Reading an antibody interface on a RelE/ParE family toxin

A phenylalanine in a target loop, with both antibody chains gathered around its ring, is the landmark of this site. The target is a type II toxin-antitoxin system RelE/ParE family toxin from Sulfurimonas, possibly a single domain of it, and the binder is an antibody Fv.

Target sequence: MSFISKDSKNRALNFKSQLDNKINNLVGFPYKFKQSENHSDVNVRDMTFKGYTVTYLVENENDRISILDIYKWIDK

Starting design: VH: EVQLVESGGGLVQPGGSLRLSCATSGFTFSDFIMSWVRQPPGKALEWLGFIRAKENGETTEYSASVKGRFSISRDNSQSILYLQMNTLRAEDSATYYCARFRLKYTSLDYWGQGTSVTVSS VL: DIVMTQSPSSLAVSAGEKVTMSCKSSQSLQPPGYDRNGLAWYQQKPGQSPKLLIYWASKRYSGVPDRFTGSGSGTDFTLTINGVQAEDLAVYYCKQGLSPFTFGGGTKLELK

In silico complex, binder last:
């Protein structure tokens, strides 16, 4: 028998939904977040969300934003 | 060719409601952020808000001046943009334009001809 | 909100003259670490809807004549028309595109 907690599934779905919404809202105002410290390209920006960093590329010529990485800030 | 045509303007009493439409053609409507801008007679342009593309969840942004009273929606199957205006005031009297946003330009590249709204008792 | 201030509110020049108009923002329009400014210029001729003229402060939109030049950075921006022609009679608006968009009050260009 598989025992999957409904609360754990609901928390994961809620986090994904919130993250997806934040990513979608980048479109239109993509420059409100800082340039990524790990990239020399000024179109590579970092958004922080609930302890995670979302690194994204603003592709002006193609009218889109591409997600490059999502990582948790590690205690460093 | 890209075309944007607003309609639905007219005379309305204060406190009333009105829905504007923007019929579009010549581009894949569902792929673009669409915006509303107004201009009172003889005055400057005022951005009202935009609605994001289908792939970005069609979320909306509004200027402070209309937030809570105006609502932007889209019908991607008919390629129509809408502006629902509620609780209208005299200062809402203006020409209303729809426009297409491009991230490439961080700007509105195509504008309709506008539709006039007059709020008067 | 970022406030956009244009000056002068109007001016009159003769055909062939050089025209300069100013747009100032209450905050920098150059995002941190970015090499561009989120500033656009629009032209609105009498009885017409606005048309995009300049984007990213200095880039001409498709079909815009070379006599139109945008310049400036940070909070201070300029639109220059080198050799004004009769068809340039319009109101010119600047707009910031970094946050909920705001327009300047406009500069009306009249020909003598």
């Amino acid at each position: 028998m598989s025992f999957i907690s409904k609360d754990s599934k609901n928390r994961a779905l809620n986090f994904k939904s919130q993250l997806d919404n934040k990513i979608n809202n980048l479109v239109g105002f993509p420059y409100k977040f800082k340039q990524s410290e790990n990239h020399s390209d000024v179109n590579v920006r970092d958004m922080t969300f609930k302890g995670y960093t979302v690194t994204y590329l603003v592709e002006n010529e193609n009218d889109r934003i591409s997600i490059l990485d999502i990582y948790k800030w590690i205690d460093k | 060719e890209v075309q944007l045509v607003e309609s639905g303007g007219g005379l309305v009493q204060p406190g009333g409601s009105l829905r504007l439409s923007c019929a579009t053609s010549g581009f894949t409507f569902s792929d673009f952020i669409m915006s509303w801008v107004r201009q009172p007679p003889g005055k400057a342009l005022e951005w009202l808000g935009f609605i994001r593309a289908k792939e970005n969840g069609e979320t909306t942004e509004y200027s402070a001046s209309v937030k809570g009273r105006f609502s932007i929606s889209r019908d991607n199957s008919q390629s129509i943009l809408y502006l629902q205006m509620n609780t209208l005031r005299a200062e809402d009297s203006a020409t209303y334009y729809c426009a297409r946003f491009r991230l490439k330009y961080t700007s509105l590249d195509y504008w309709g001809q506008g539709t006039s709204v007059t709020v008067s008792s | 909100d970022i406030v956009m201030t244009q000056s002068p509110s109007s001016l009159a020049v003769s055909a062939g003259e050089k025209v300069t108009m100013s747009c100032k923002s209450s905050q920098s329009l150059q995002p941190p670490g970015y090499d561009r400014n989120g500033l656009a210029w629009y032209q609105q001729k009498p009885g017409q809807s606005p048309k995009l003229l300049i984007y990213w402060a200095s880039k001409r939109y498709s079909g815009v004549p070379d006599r139109f030049t945008g310049s400036g950075s940070g909070t201070d921006f300029t639109l220059t028309i080198n050799g004004v022609q009769a068809e340039d009679l319009a109101v010119y608006y600047c707009k910031q595109g970094l946050s909920p968009f705001t327009f300047g009050g406009g500069t009306k260009l009249e020909l003598k």

All structures are models, and each verdict on binding is a prediction computed from them, never a measurement. Numbering is sequential along each chain. Binder residues are marked HC (heavy chain) or LC (light chain), and unmarked residues are the target's.

At the start, Phe29 rests against HC Phe50, HC Glu61, LC Pro100 and LC Phe101. CDR-H2 meets Asn24, Asn25 and Val27, CDR-H3 reaches the acidic Glu61 and Asp63, and CDR-L1 lies by Tyr31 and Arg45. Each step mutates the incumbent, the best design so far, and is compared with it.

Step 1 tries HC Glu55→Arg in CDR-H2, and predicted binding is essentially unchanged. The glutamate only grazes Asn24, whereas arginine hydrogen-bonds to the Asp63 backbone. HC Lys104 loses its own bond to Asp63, so gain and loss may cancel. The starting design stays.

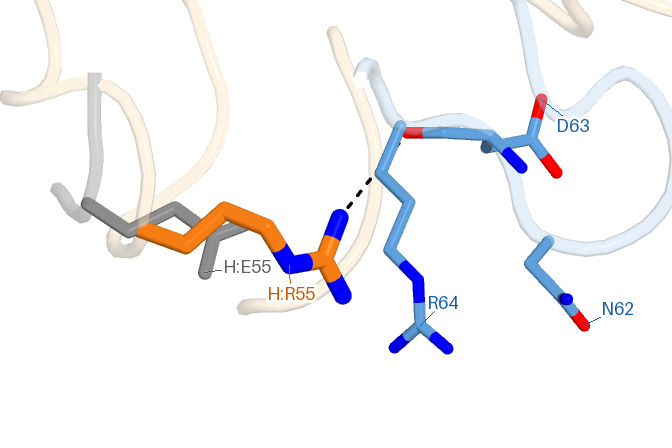
HC Glu55→Arg near Asn62, Asp63 and Arg64, with the old side chain gray, the new one orange and target residues blue. These views use one predicted model apiece and draw its polar contacts as dashes; the text goes by what most predictions agree on, which may be fewer bonds.

Step 2 combines HC Phe32→Lys in CDR-H1 with LC Ser99→Gly in CDR-L3. Predicted binding stays level, and neither is kept. Before and after, these positions only brush Asp63 and Phe29, respectively, and the lysine finds no salt bridge.

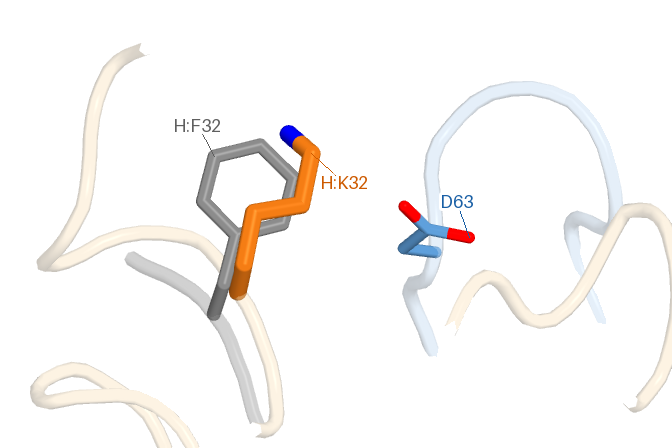
HC Phe32→Lys beside Asp63.

Step 3, LC Asp35→Glu in CDR-L1, leaves predicted binding about the same and is set aside. Aspartate skims Val42, while the longer glutamate has no stable partner, suggesting a peripheral position.

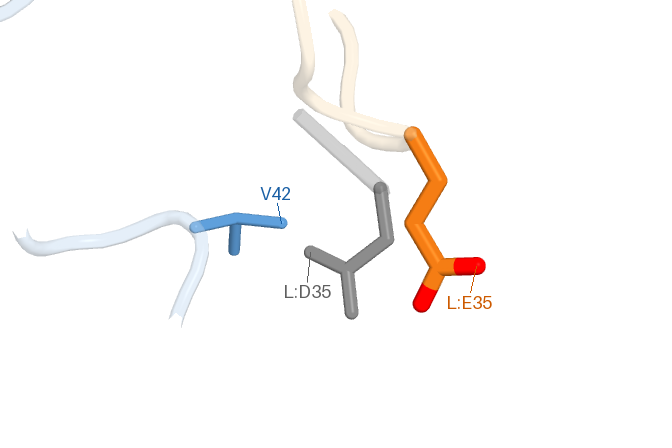
LC Asp35→Glu beside Val42.

Step 4 makes LC Pro32→Lys, also in CDR-L1, and yields a poorer predicted binder. The proline's backbone hydrogen-bonds to Arg45, but the variant cannot be placed reliably on the target. Repulsion from Arg45 and nearby Lys34 is a plausible cause, and proline remains.

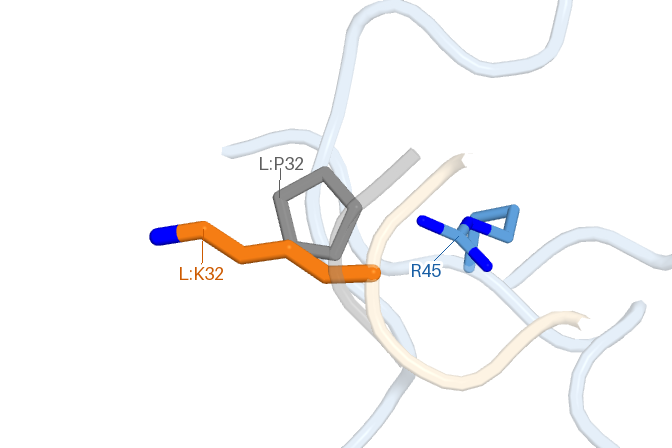
LC Pro32→Lys beside Arg45.

Step 5 makes LC Pro32→Asp, and predicted binding is greatly improved. Aspartate retains the backbone bond to Arg45, packs against Lys34 and hydrogen-bonds to the Gln35 backbone. A short acid probably suits this basic patch, although no salt bridge appears. This design becomes the incumbent.

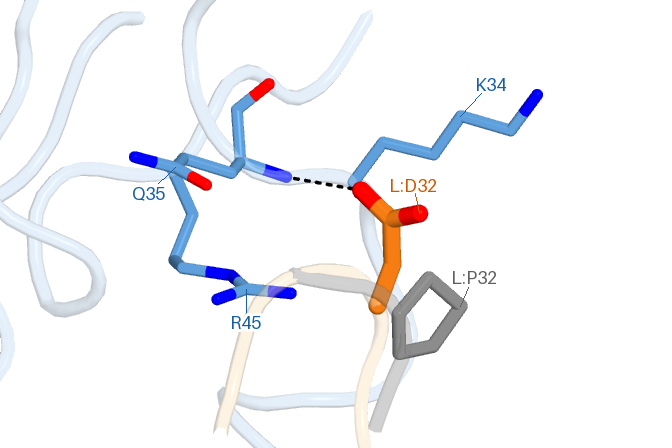
LC Pro32→Asp among Lys34, Gln35 and Arg45.

In step 6, LC Gly97→Ser in CDR-L3 reduces predicted binding and is dropped. Either residue makes only glancing contact with Phe29. Elsewhere, HC Arg52 leaves Val27 and HC Asn56 settles against Asn24, an exchange that does not clearly explain the decline.

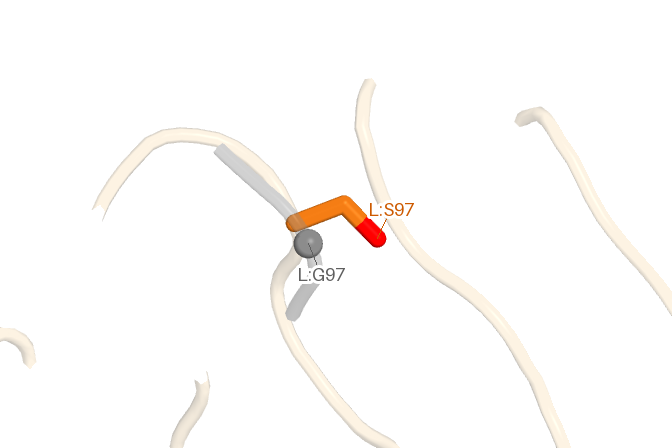
LC Gly97→Ser, with no target residue near enough to draw.

Step 7 pairs HC Leu103→Ile in CDR-H3 with LC Gly97→Ser. The result is a much poorer predicted binder, and both are discarded. Leucine lies against Pro30, Val58 and Asp63, and its backbone bonds to Asn60 and Asp63. Isoleucine keeps Asp63 but shifts toward Val27 and Arg64, and neighboring HC Lys104 loses its backbone bond with Asn60. Branching close to the backbone may unsettle the loop, though the serine, still skimming Phe29, may share the blame.

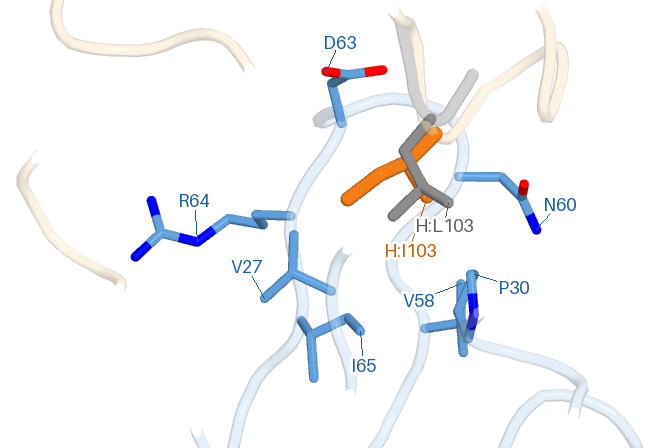
HC Leu103→Ile amid Val27, Pro30, Val58, Asn60, Asp63 and Arg64.

Step 8 introduces HC Glu55→Tyr and HC Leu103→Arg. Predicted binding falls sharply, with no dependable pose, so the incumbent stands. The pair removes a salt bridge that HC Glu55 now makes with Arg64 and puts a charge where leucine meets nonpolar Pro30 and Val58. Either could be costly.

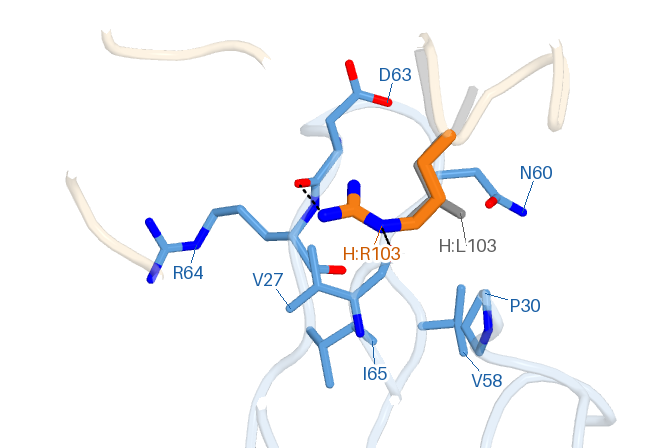
HC Leu103→Arg amid Val27, Pro30, Val58, Asn60, Asp63 and Arg64.

With HC Leu103→Ser and LC Gly97→Phe, step 9 gives a far poorer predicted binder, and neither is retained. The pose is again uncertain. Serine may be too small and polar to replace leucine's packing, or the new ring may crowd the space near Phe29.

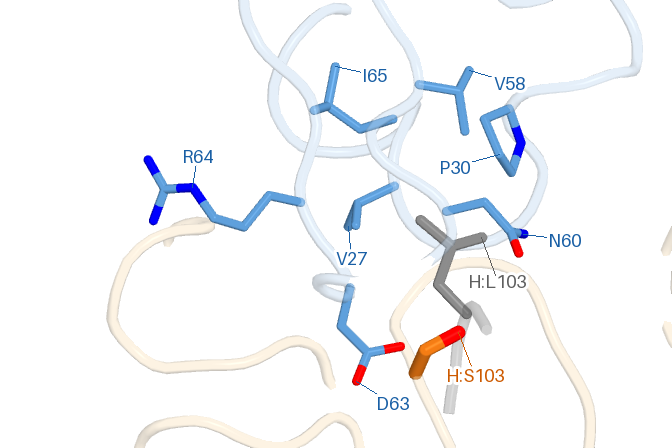
HC Leu103→Ser laid onto the earlier design's pose, near Pro30, Val58, Asn60 and Asp63.

Step 10 tests HC Arg102→Leu in CDR-H3 with LC Asp32→Asn. Predicted binding is greatly reduced, and the pair is dropped. The arginine forms a salt bridge with Asp63, and the aspartate faces Lys34 and Arg45, so two complementary charges vanish together. No trustworthy pose emerges, and their effects cannot be separated.

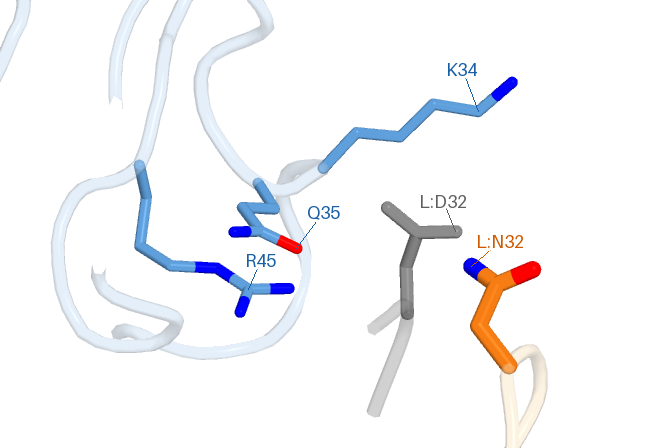
LC Asp32→Asn laid onto the earlier design's pose, near Lys34, Gln35 and Arg45.

In step 11, LC Ser99→Thr makes no real difference to predicted binding. The extra methyl group leaves the contact with Phe29 as faint as before, and serine stays.

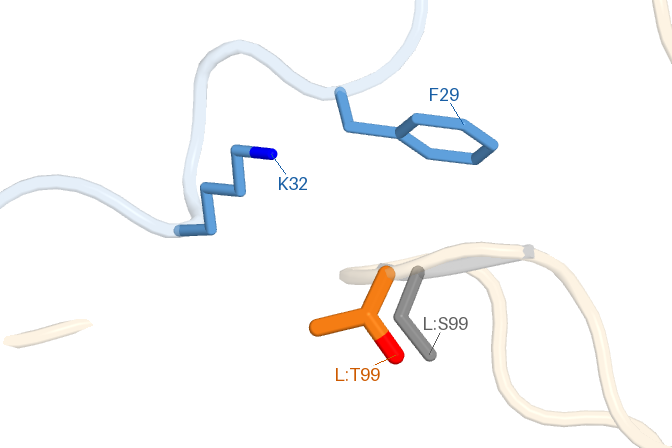
LC Ser99→Thr near Phe29 and Lys32.

Step 12 joins HC Lys104→Ala in CDR-H3 to LC Ser99→Val, producing a much poorer predicted binder that is not kept. Lysine supplies a salt bridge to Glu61 and backbone bonds to Asn60 and Asp63, while alanine merely rests against Asn60. The valine grazes Gly28 instead of Phe29, and HC Phe50 and HC Glu61 both lose Phe29. Since the earlier mutations at LC 99 are tolerated, the lysine is the likelier cause, but it is not tested alone.

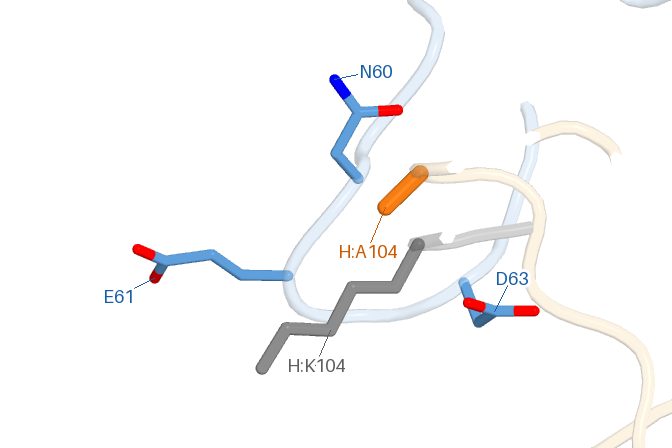
HC Lys104→Ala beside Asn60, Glu61 and Asp63.

Step 13 brings HC Glu55→Arg together with HC Thr106→Met in CDR-H3. Predicted binding is improved, and both enter the incumbent. Arginine trades the Arg64 salt bridge for a hydrogen bond to the Asp63 backbone. Threonine has no lasting target contact, but the longer, flexible methionine reaches the Tyr31 ring. That nonpolar packing is an appealing explanation, yet the arginine's neutral showing in step 1 comes from a different background, so credit remains shared.

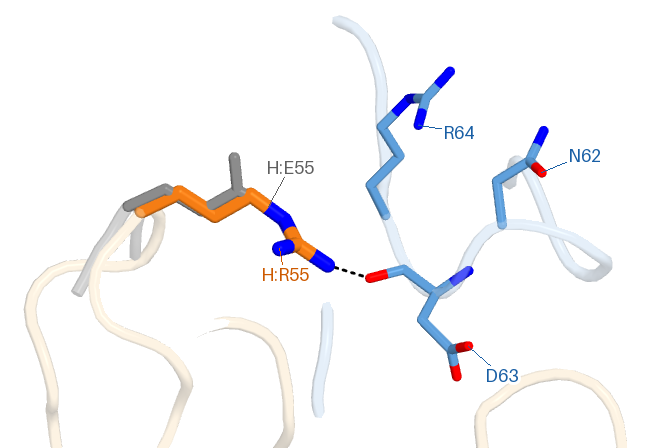
HC Glu55→Arg near Asn62, Asp63 and Arg64.

Step 14 is the reversion LC Asp32→Pro, and predicted binding drops steeply. The backbone bond to Arg45 survives, but the contacts with Lys34 and Gln35 disappear. This single mutation confirms the aspartate's value in the models, and the aspartate stays.

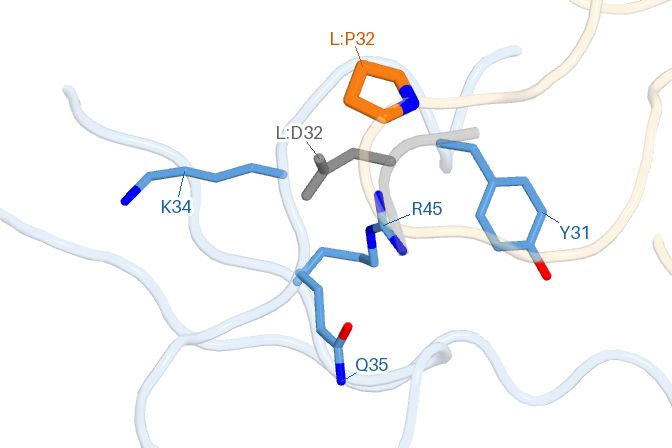
LC Asp32→Pro near Tyr31, Lys34, Gln35 and Arg45.

Step 15 couples HC Lys104→Met with LC Asp32→Pro, and predicted binding is strongly reduced. Methionine preserves the backbone bond with Asn60 but loses Glu61. Proline keeps Arg45 and here touches Lys34, but lacks the Gln35 bond. Because the reversion alone is so damaging, little can be concluded about the methionine. Neither is carried forward.

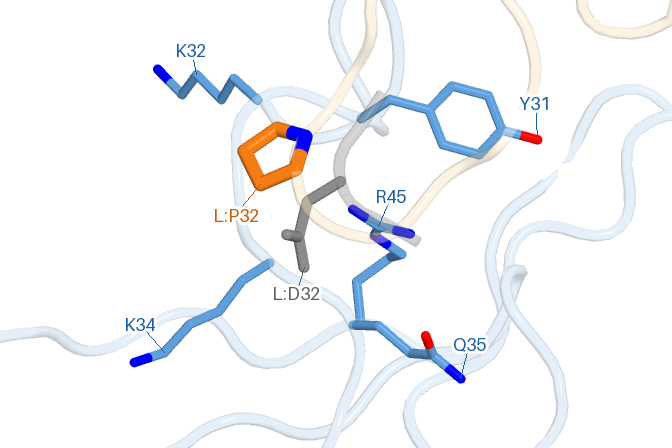
LC Asp32→Pro near Tyr31, Lys32, Lys34, Gln35 and Arg45.

Step 16, LC Gly33→Thr in CDR-L1, makes a far poorer predicted binder, so glycine remains. Glycine lightly touches Gln35 and Val42, whereas threonine holds no contact. LC Pro31 leaves Tyr31 and HC Leu103 leaves Val58, even as LC Asp32 gains a salt bridge with Arg45. The loop may need a backbone shape that only glycine adopts easily, and an attractive new contact does not guarantee a better interface.

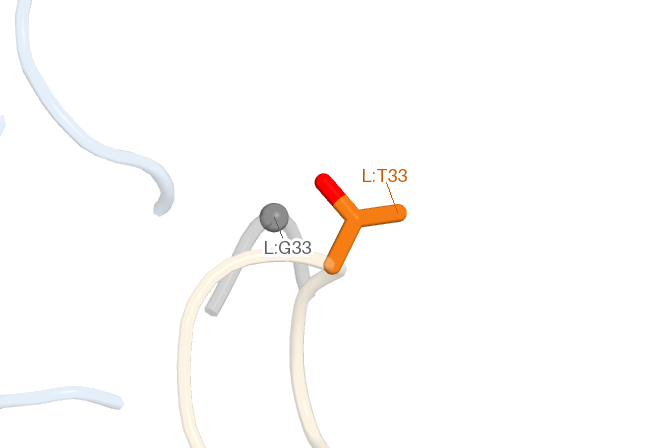
LC Gly33→Thr with the old binder laid onto the new pose and no target residue near enough to draw.

Step 17 applies HC Gly57→Ala in CDR-H2 and LC Gly97→Ser. This is a better predicted binder, and it becomes the incumbent. The two positions still only brush Asn24 and Phe29, respectively, while HC Met106 extends its packing to Pro30. Replacing glycines might steady the loops, but the serine alone is unfavorable in step 6, so any such benefit would depend on context. The contacts do not settle the cause.

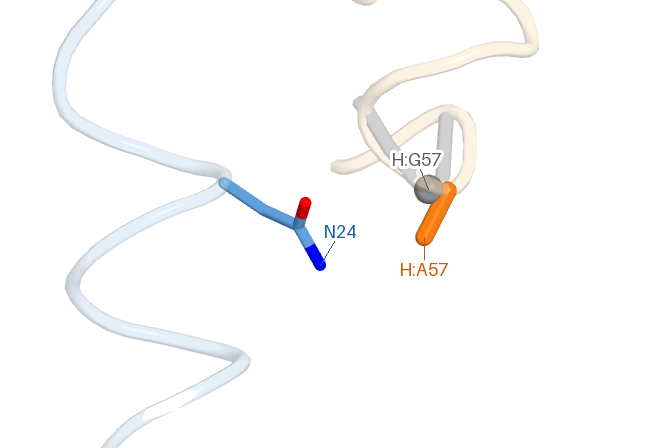
HC Gly57→Ala beside Asn24.

Step 18 tries LC Phe101→Leu in CDR-L3, with predicted binding about unchanged. Firm packing against Phe29 fades to a light touch, perhaps tolerated because other residues still surround the ring. Phenylalanine is retained.

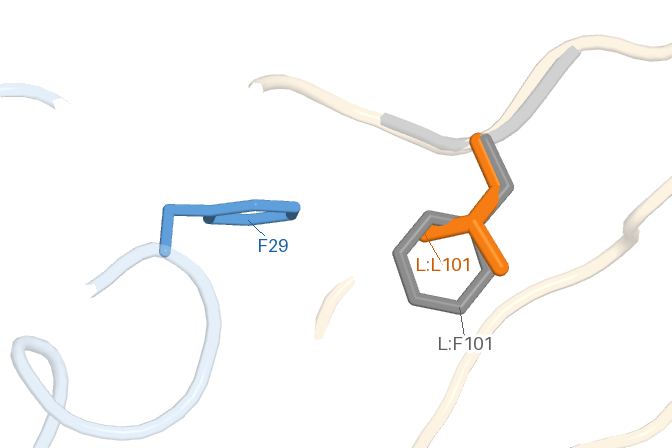
LC Phe101→Leu beside Phe29.

The best design overall is the incumbent from step 17, a far better predicted binder than the start, with a confidently modeled interface. It carries HC Glu55→Arg, HC Gly57→Ala, HC Thr106→Met, LC Pro32→Asp and LC Gly97→Ser.

Final design: VH: EVQLVESGGGLVQPGGSLRLSCATSGFTFSDFIMSWVRQPPGKALEWLGFIRAKRNAETTEYSASVKGRFSISRDNSQSILYLQMNTLRAEDSATYYCARFRLKYMSLDYWGQGTSVTVSS VL: DIVMTQSPSSLAVSAGEKVTMSCKSSQSLQPDGYDRNGLAWYQQKPGQSPKLLIYWASKRYSGVPDRFTGSGSGTDFTLTINGVQAEDLAVYYCKQSLSPFTFGGGTKLELK

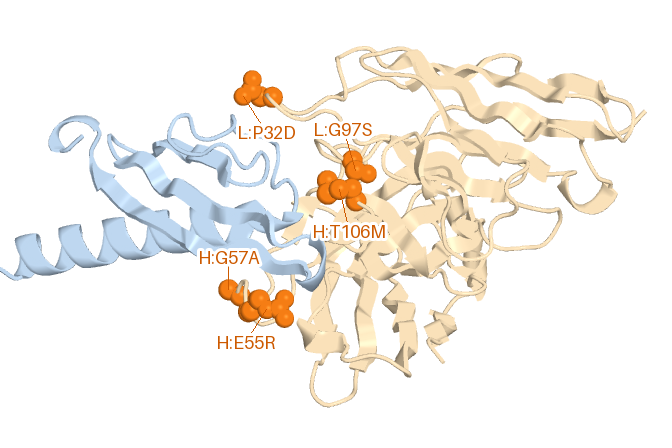
The whole final complex, with the target pale blue, the binder pale orange and side chains that differ from the start as orange spheres.

For this target, the predictions most clearly favor aspartate at LC 32, facing Lys34, Gln35 and Arg45, with glycine beside it at LC 33. In CDR-H3 they favor positive side chains at HC 102 and HC 104 for Asp63 and Glu61, and leucine at HC 103 against Pro30 and Val58, although that evidence comes from paired mutations. Methionine at HC 106 over Pro30 and Tyr31 is favored in company with HC Arg55, as is HC Ala57 with LC Ser97. Phe29 retains largely nonpolar cover, with some latitude at LC 99 and LC 101. The models argue against lysine or proline at LC 32, threonine at LC 33, and combinations that replace HC Leu103 or strip the positive charges on either side of it.